Researcher: A loop arginine marks this site on the target, a phosphopantetheine-binding protein from a Candidatus Rokubacteria bacterium.

Target: MNDVSREVYRIVGETLRVPPGELRPDLPIRAIPNAESIKMLTVILKVEKQFDVEIPDEATFGIETVGQFDELVQMLAAERAAANAR

Starting antibody Fv: VH: QVQLVQSGAEVKKPGASVKVSCETSGYTFTDYDISWVRQAPGHGLEWMGWIFTENGGTNYAQKLQGRVTMTTDTSTSTAYMELRSLRSDDTAVYYCARLLDYQSPDAYWGQGTLVTVSS VL: DIQMTQSPSSVSASVGDRVTITCRASQGISDYLAWFQHKPGKAPKLLIYADGKLQSGVPSRFSGSGSGTDFTLTISSLQPEDFATYYCQQYYSLPYTFGQGTRLEIK

This is the structural model for those sequences.
Amino acid sequence: MNDVSREVYRIVGETLRVPPGELRPDLPIRAIPNAESIKMLTVILKVEKQFDVEIPDEATFGIETVGQFDELVQMLAAERAAANAR
Amino acid sequence: QVQLVQSGAEVKKPGASVKVSCETSGYTFTDYDISWVRQAPGHGLEWMGWIFTENGGTNYAQKLQGRVTMTTDTSTSTAYMELRSLRSDDTAVYYCARLLDYQSPDAYWGQGTLVTVSS
Amino acid sequence: DIQMTQSPSSVSASVGDRVTITCRASQGISDYLAWFQHKPGKAPKLLIYADGKLQSGVPSRFSGSGSGTDFTLTISSLQPEDFATYYCQQYYSLPYTFGQGTRLEIK
Repeated sequence: MNDVSREVYRIVGETLRVPPGELRPDLPIRAIPNAESIKMLTVILKVEKQFDVEIPDEATFGIETVGQFDELVQMLAAERAAANAR
Repeated sequence: QVQLVQSGAEVKKPGASVKVSCETSGYTFTDYDISWVRQAPGHGLEWMGWIFTENGGTNYAQKLQGRVTMTTDTSTSTAYMELRSLRSDDTAVYYCARLLDYQSPDAYWGQGTLVTVSS
Repeated sequence: DIQMTQSPSSVSASVGDRVTITCRASQGISDYLAWFQHKPGKAPKLLIYADGKLQSGVPSRFSGSGSGTDFTLTISSLQPEDFATYYCQQYYSLPYTFGQGTRLEIK
């Protein structure tokens, strides 16, 4: 697990109050009791601040698991890093 | 000072229900989840579940699923645990507890409530 | 479910003794392990959590070590107030589970 993924999982687990052992890539977001709209917005805002990225609403369509959300964030963070190296 | 103060001892018959209250003070109630843990006489501690105080979401131990309901009243900073269809092996001291911090163990405990289920 | 097995079930010891209690998880739990002290008629008291972090107000004679599956609670010099039952708890995965307890008795 790379540093970006480690931070994404930490933010998700802390914000949604998910125990460490339950926070697997295949965990459905709908199965998380605290994963309501306001809490998910908080997750998104914390991730955006942590990695200096923007997560457009449409990018979250079709994301069903914590691992898929992590993959989205990794992609955006890599694009941001590439842009900054220019 | 974080305090959790529970309701008093109860005596119940098999088949009845019990509702234990846990009034909190000394912190912002919705910032931390409440756990419920029980101990039957001569036995160890058993985790019963959590309630997420901010939104009322719950996680129950599978053994108790269908018989337990955990609720909160944010206006009084109070958590409740109701156990239905009581059996004699539900006789125990019931504790509410608050986490130390996120993804941390329970650090602040109520004084315990003895529930006796006798035929 | 993750089973937590404590050893020994009971210990007879004298004031001033060094006591060790072990706890083994049925699968890896990283450092998500806590130690509690429990006296009759009182609530459990958190002593140690995570990678041996001492809870506020707990005397430094208590220490914890281990990671993964094997964990140890050590009391370096036993005091009269330390006679109690000690429980480990994993808080890694639901349901959270406790060891069966270790009773520490006066010799």

Modeller: That is R17. Residues labelled heavy or light are the antibody's, numbered sequentially along each chain; the rest are the target's. Every structure and outcome here is a computed estimate, with nothing measured.

Researcher: The starting design is our reference. Light Y91 grazes P20, while light L94 rests on P19 and hydrogen-bonds to E22 through its backbone. How does light Y91E + light L94R change affinity?

Modeller: Predicted affinity holds steady, so the reference stays. The arginine adds a salt bridge to E22, with no net benefit in this pairing.

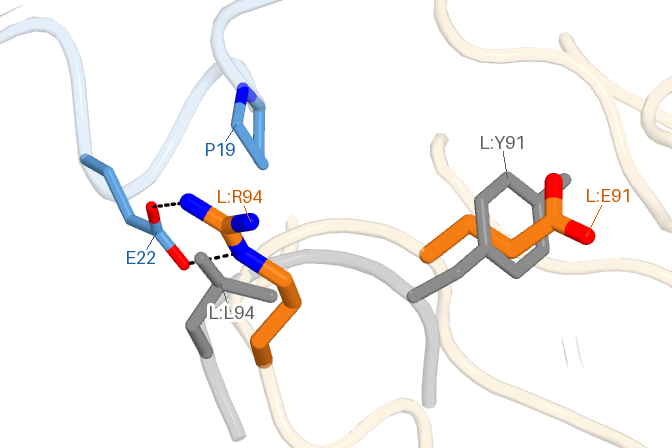
Light L94R + light Y91E with P19 and E22; old side chains are gray, new ones orange and target residues blue. Dashes in these pictures mark polar contacts in a single prediction; the text counts only contacts that most of the models share.

Researcher: Heavy N55 hydrogen-bonds to N34, and heavy A107 has no stable contact. Categorise heavy N55D + heavy A107P.

Modeller: Affinity-reducing, as modelled. No reliable pose emerges. Aspartate may lack a needed hydrogen-bond donor, or proline may distort CDR-H3.

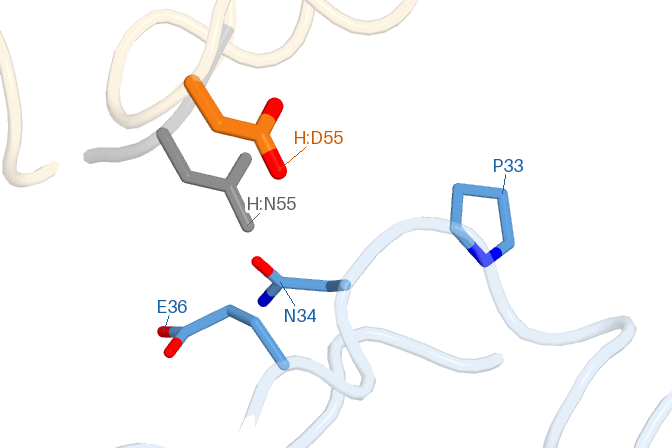
Heavy N55D with P33, N34 and E36.

Researcher: Heavy F52 lies against R17 and N34, and heavy Y102 against R17. Does heavy F52L + heavy Y102W help, hurt or look neutral?

Modeller: Neutral, by prediction. Tryptophan reaches R10, G13, E14, V18 and L23, bonding to the G13 and V18 backbones, while leucine shifts to P33. Both leave R17, so gains and losses may cancel.

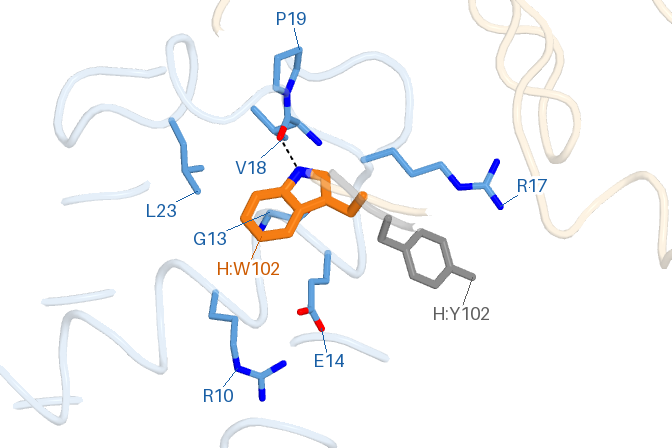
Heavy Y102W with R10, G13, E14, R17 and V18.

Researcher: Heavy D31 brushes R17, and heavy Q103 hydrogen-bonds to the V18 backbone. Does heavy D31W + heavy Q103M gain or lose affinity?

Modeller: Neither; computed affinity is conserved. Tryptophan also only brushes R17. Methionine trades the hydrogen bond for contact with P20, suggesting that bond is replaceable.

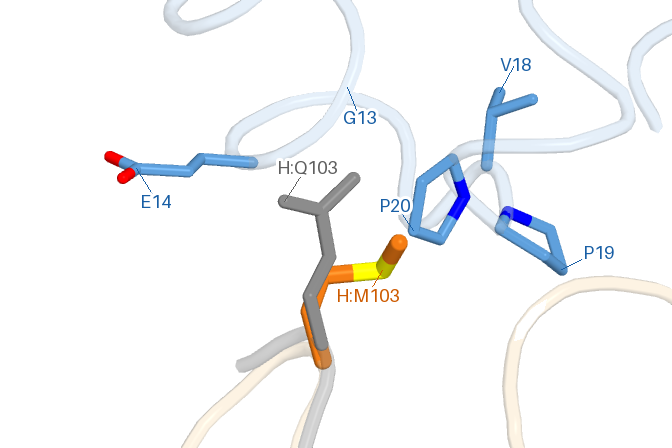
Heavy Q103M with V18, P19 and P20.

Researcher: Heavy Q103D + light S30R changes that same glutamine and a serine with no lasting contact. Might this candidate bind more poorly?

Modeller: No; binding is expected to be similar. Aspartate makes no stable contact and arginine only skims P20, so the V18 bond again looks dispensable.

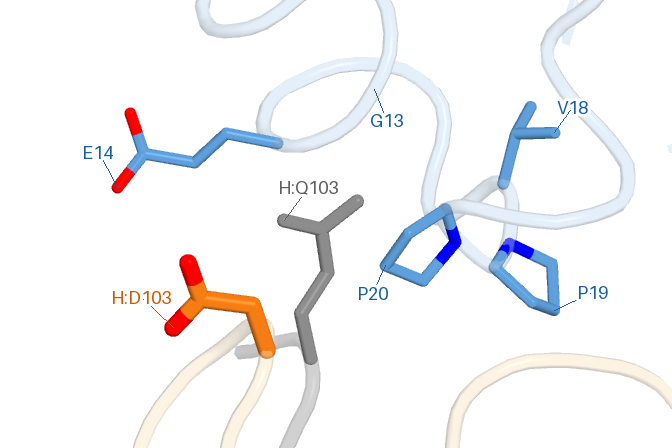
Heavy Q103D with E14, V18 and P20.

Researcher: Heavy E54 forms a salt bridge with K39. Light Y92 covers P20 and G21, bonding backbone to backbone with G21. Is heavy E54Y + light Y92L favourable?

Modeller: Strongly unfavourable in the prediction, with no dependable pose. Removing both the charge facing K39 and the ring over P20 plausibly explains it, though their shares are unknown.

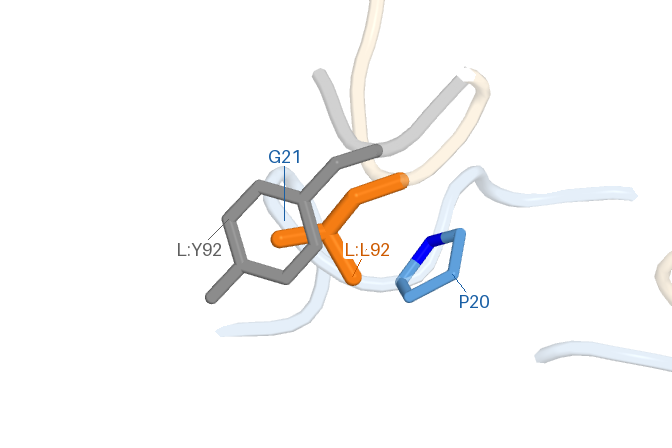
Light Y92L, overlaid on the reference pose, with P20 and G21.

Researcher: Heavy E54G + heavy Q103D changes the partners of K39 and V18. What happens to affinity?

Modeller: Predicted affinity falls, and the pose is uncertain. Since heavy Q103D is tolerated in another pairing, suspicion rests on the glycine, which cannot form the salt bridge and may loosen its loop.

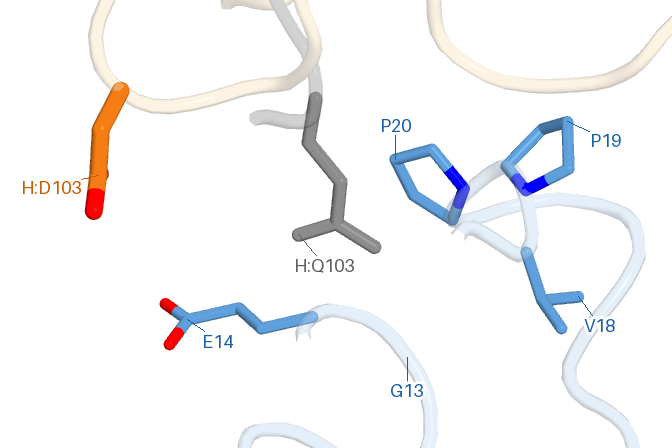
Heavy Q103D, overlaid on the reference pose, with E14, V18 and P20.

Researcher: Heavy F52 meets R17 and N34, and light L94 meets P19 and E22. How would you categorise heavy F52Y + light L94W?

Modeller: Affinity-enhancing, as computed, and it becomes the reference. Tyrosine keeps the ring contacts, adds P33 and hydrogen-bonds to the R17 backbone. Tryptophan spreads across P19 and E22. Heavy D33 loses its packing against R17 but keeps their salt bridge. The added hydroxyl, the broader ring or both may be responsible.

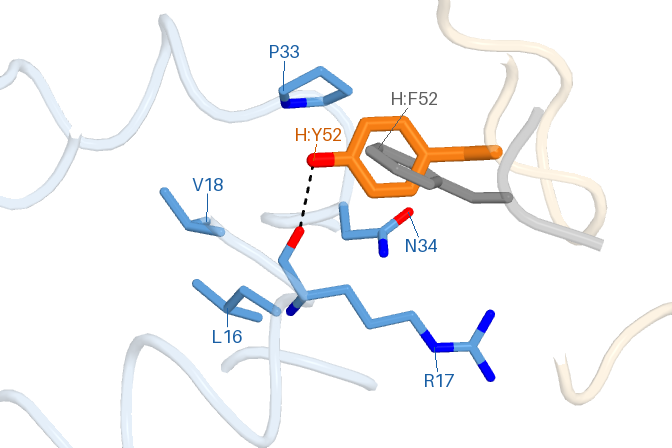
Heavy F52Y with R17, P33 and N34.

Researcher: Light Y92 covers P20 and G21; light S93 touches G21 and hydrogen-bonds to E22. Rate light Y92A + light S93H.

Modeller: It hurts predicted binding. Histidine keeps serine's contacts, but alanine retains only the backbone bond to G21. Losing the ring probably outweighs new packing, including light W94 against P33.

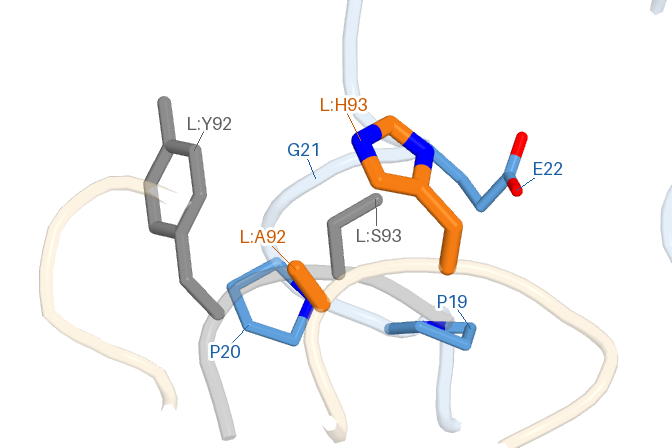
Light Y92A + light S93H with P20, G21 and E22.

Researcher: Heavy Y102 leans on R17, and light W94 on P19 and E22. Does heavy Y102F + light W94Y gain or lose against the reference?

Modeller: It loses modelled affinity. Phenylalanine adds G13 and E14, but the new tyrosine holds only P19, and heavy T30 loses its backbone bond to R17. That loss and the missing E22 contacts could explain the drop.

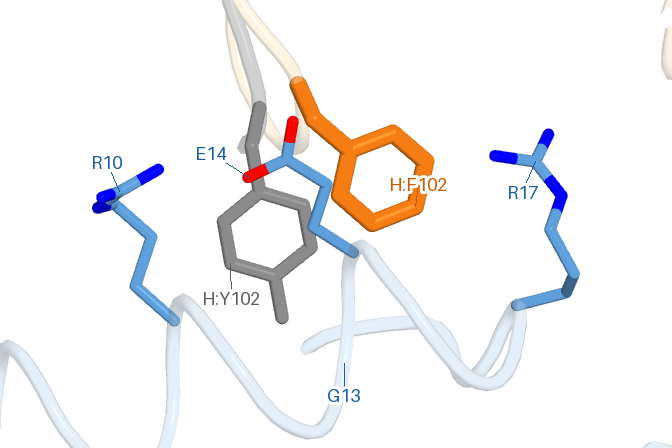
Heavy Y102F with G13, E14 and R17, the reference overlaid on the new pose.

Researcher: Light Y32 sits against P20, and light S93 against G21 and E22. Might light Y32N + light S93Y bind more poorly?

Modeller: Yes, much poorer binding is expected, with no trustworthy pose. Polar asparagine may cover the proline badly, and tyrosine may crowd serine's space.

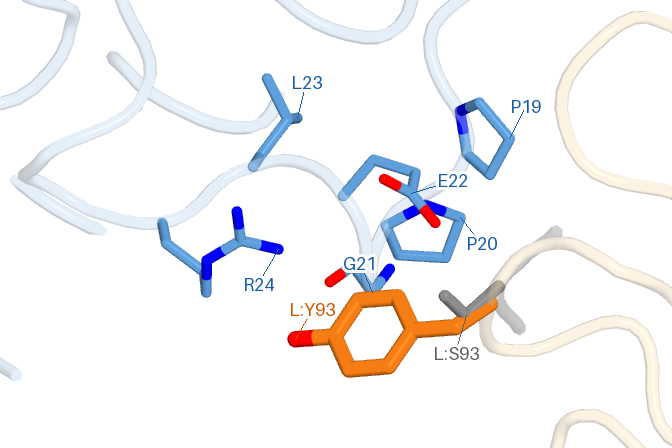
Light S93Y, overlaid on the reference pose, with G21, E22 and R24.

Researcher: Heavy N55 hydrogen-bonds to N34 and the P33 backbone, and light S93 to E22. Is heavy N55W + light S93L favourable or unfavourable?

Modeller: Unfavourable, by prediction. Both replacements pack against the target and the N34 bond survives, but the P33 and E22 bonds go. Heavy Y52 and light W94 also lose hydrogen bonds, so the bulk may disturb the wider fit.

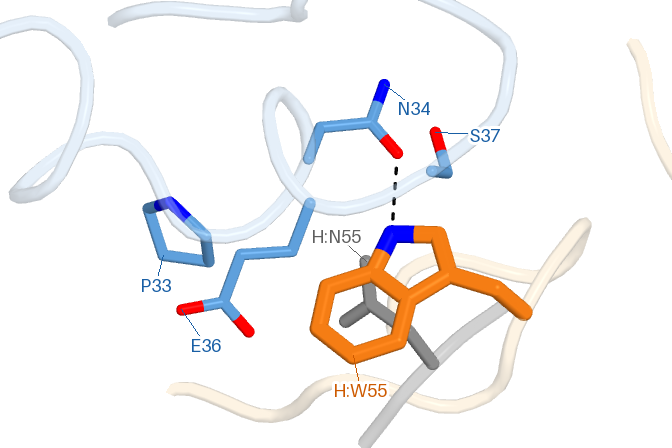
Heavy N55W with P33, N34, E36 and S37.

Researcher: Heavy D33 pairs with the charge of R17, and light W94 spans P19 and E22. Describe the effect of heavy D33E + light W94K.

Modeller: Predicted affinity falls sharply, leaving no pose firm enough to interpret. The longer acid may misalign the salt bridge, while lysine lacks tryptophan's flat surface.

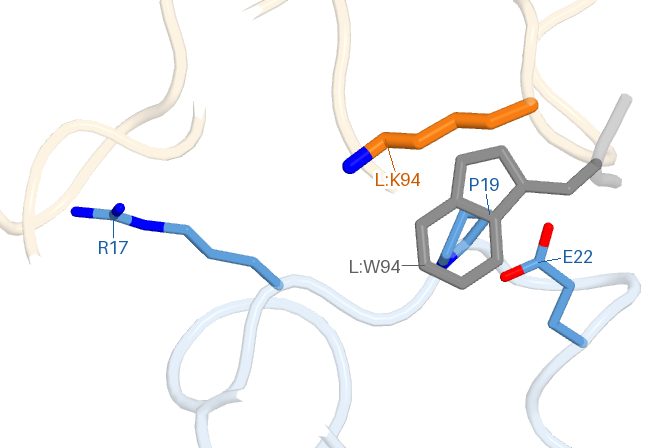
Light W94K with R17, P19 and E22.

Researcher: Heavy E54 pairs with K39, and light S93 contacts G21 and E22. Which category fits heavy E54D + light S93G?

Modeller: Affinity-reducing, in the model. Aspartate keeps the salt bridge, whereas glycine gives up the G21 contact and E22 bond, making it the likelier cause.

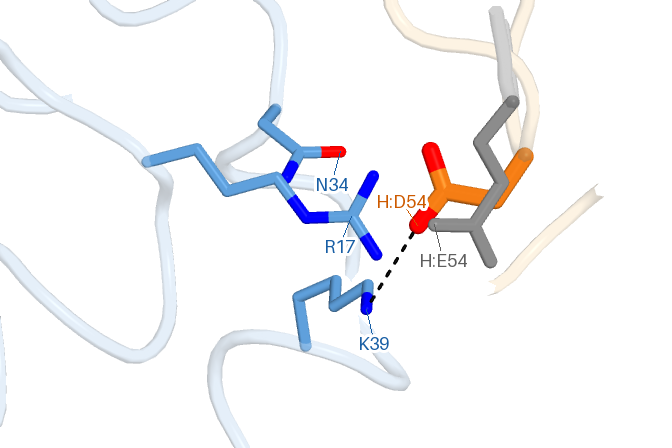
Heavy E54D with R17, N34 and K39.

Researcher: Heavy T30 bonds to R17 through its backbone, and light Y96 rests on P19. Does heavy T30I + light Y96F help or hurt?

Modeller: It helps predicted binding and becomes the reference. Both contacts persist, and heavy N55 gains packing against P33. The contacts do not clearly explain the gain.

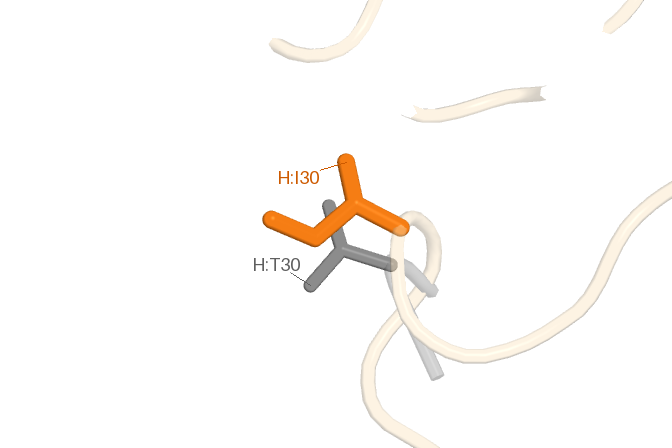
Heavy T30I, with no target residue near enough to draw.

Researcher: Heavy Y32 hardly reaches R17, while light Y32 lies on P20. Does heavy Y32N + light Y32L gain or lose affinity?

Modeller: It gains computed affinity and becomes the reference. Asparagine makes no stable contact, and leucine keeps P20. Heavy Y102 now meets P20 as heavy Q103 releases P20 and V18. Leucine may suit the nonpolar proline while allowing this rearrangement, but neither replacement is tested alone.

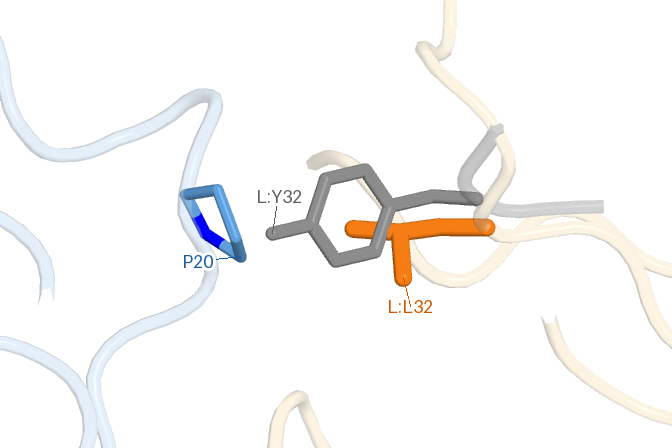
Light Y32L with P20.

Researcher: Which candidate is best overall?

Modeller: This one, carrying heavy T30I + heavy Y32N + heavy F52Y + light Y32L + light L94W + light Y96F. It is predicted to bind far better than the start, with moderate confidence in its interface.

Final design: VH: QVQLVQSGAEVKKPGASVKVSCETSGYTFIDNDISWVRQAPGHGLEWMGWIYTENGGTNYAQKLQGRVTMTTDTSTSTAYMELRSLRSDDTAVYYCARLLDYQSPDAYWGQGTLVTVSS VL: DIQMTQSPSSVSASVGDRVTITCRASQGISDLLAWFQHKPGKAPKLLIYADGKLQSGVPSRFSGSGSGTDFTLTISSLQPEDFATYYCQQYYSWPFTFGQGTRLEIK

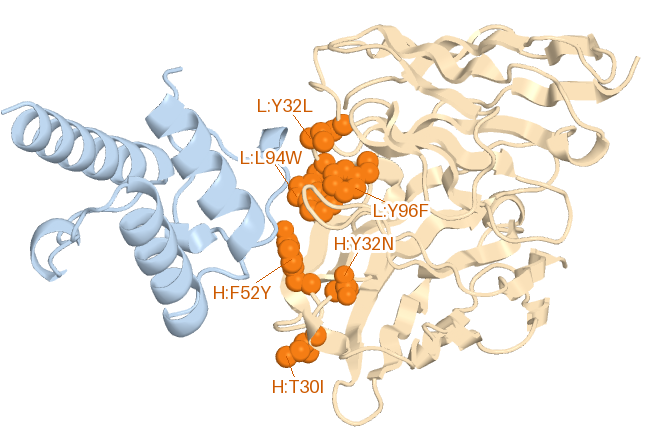
The final complex, with the target pale blue, the binder pale orange and side chains changed from the start as orange spheres.

Researcher: What does this target want from a binder?

Modeller: The predictions favour surrounding R17 with a short acid at heavy D33, a hydroxyl-bearing ring at heavy Y52 and a backbone bond from heavy I30. Nearby, they favour an acid at heavy E54 for K39 and an amide at heavy N55 for P33 and N34.

Along P19 to E22, they favour nonpolar cover from light L32 and the rings of light Y92, light W94 and light F96, beside small, polar light S93. Heavy Q103 is more forgiving.

Replacements come in pairs, so individual roles remain inferences. Still, the predictions argue against removing the acid facing K39, lengthening the one facing R17, shrinking light Y92 or light W94, or giving up the compact hydrogen-bonding side chains of heavy N55 and light S93.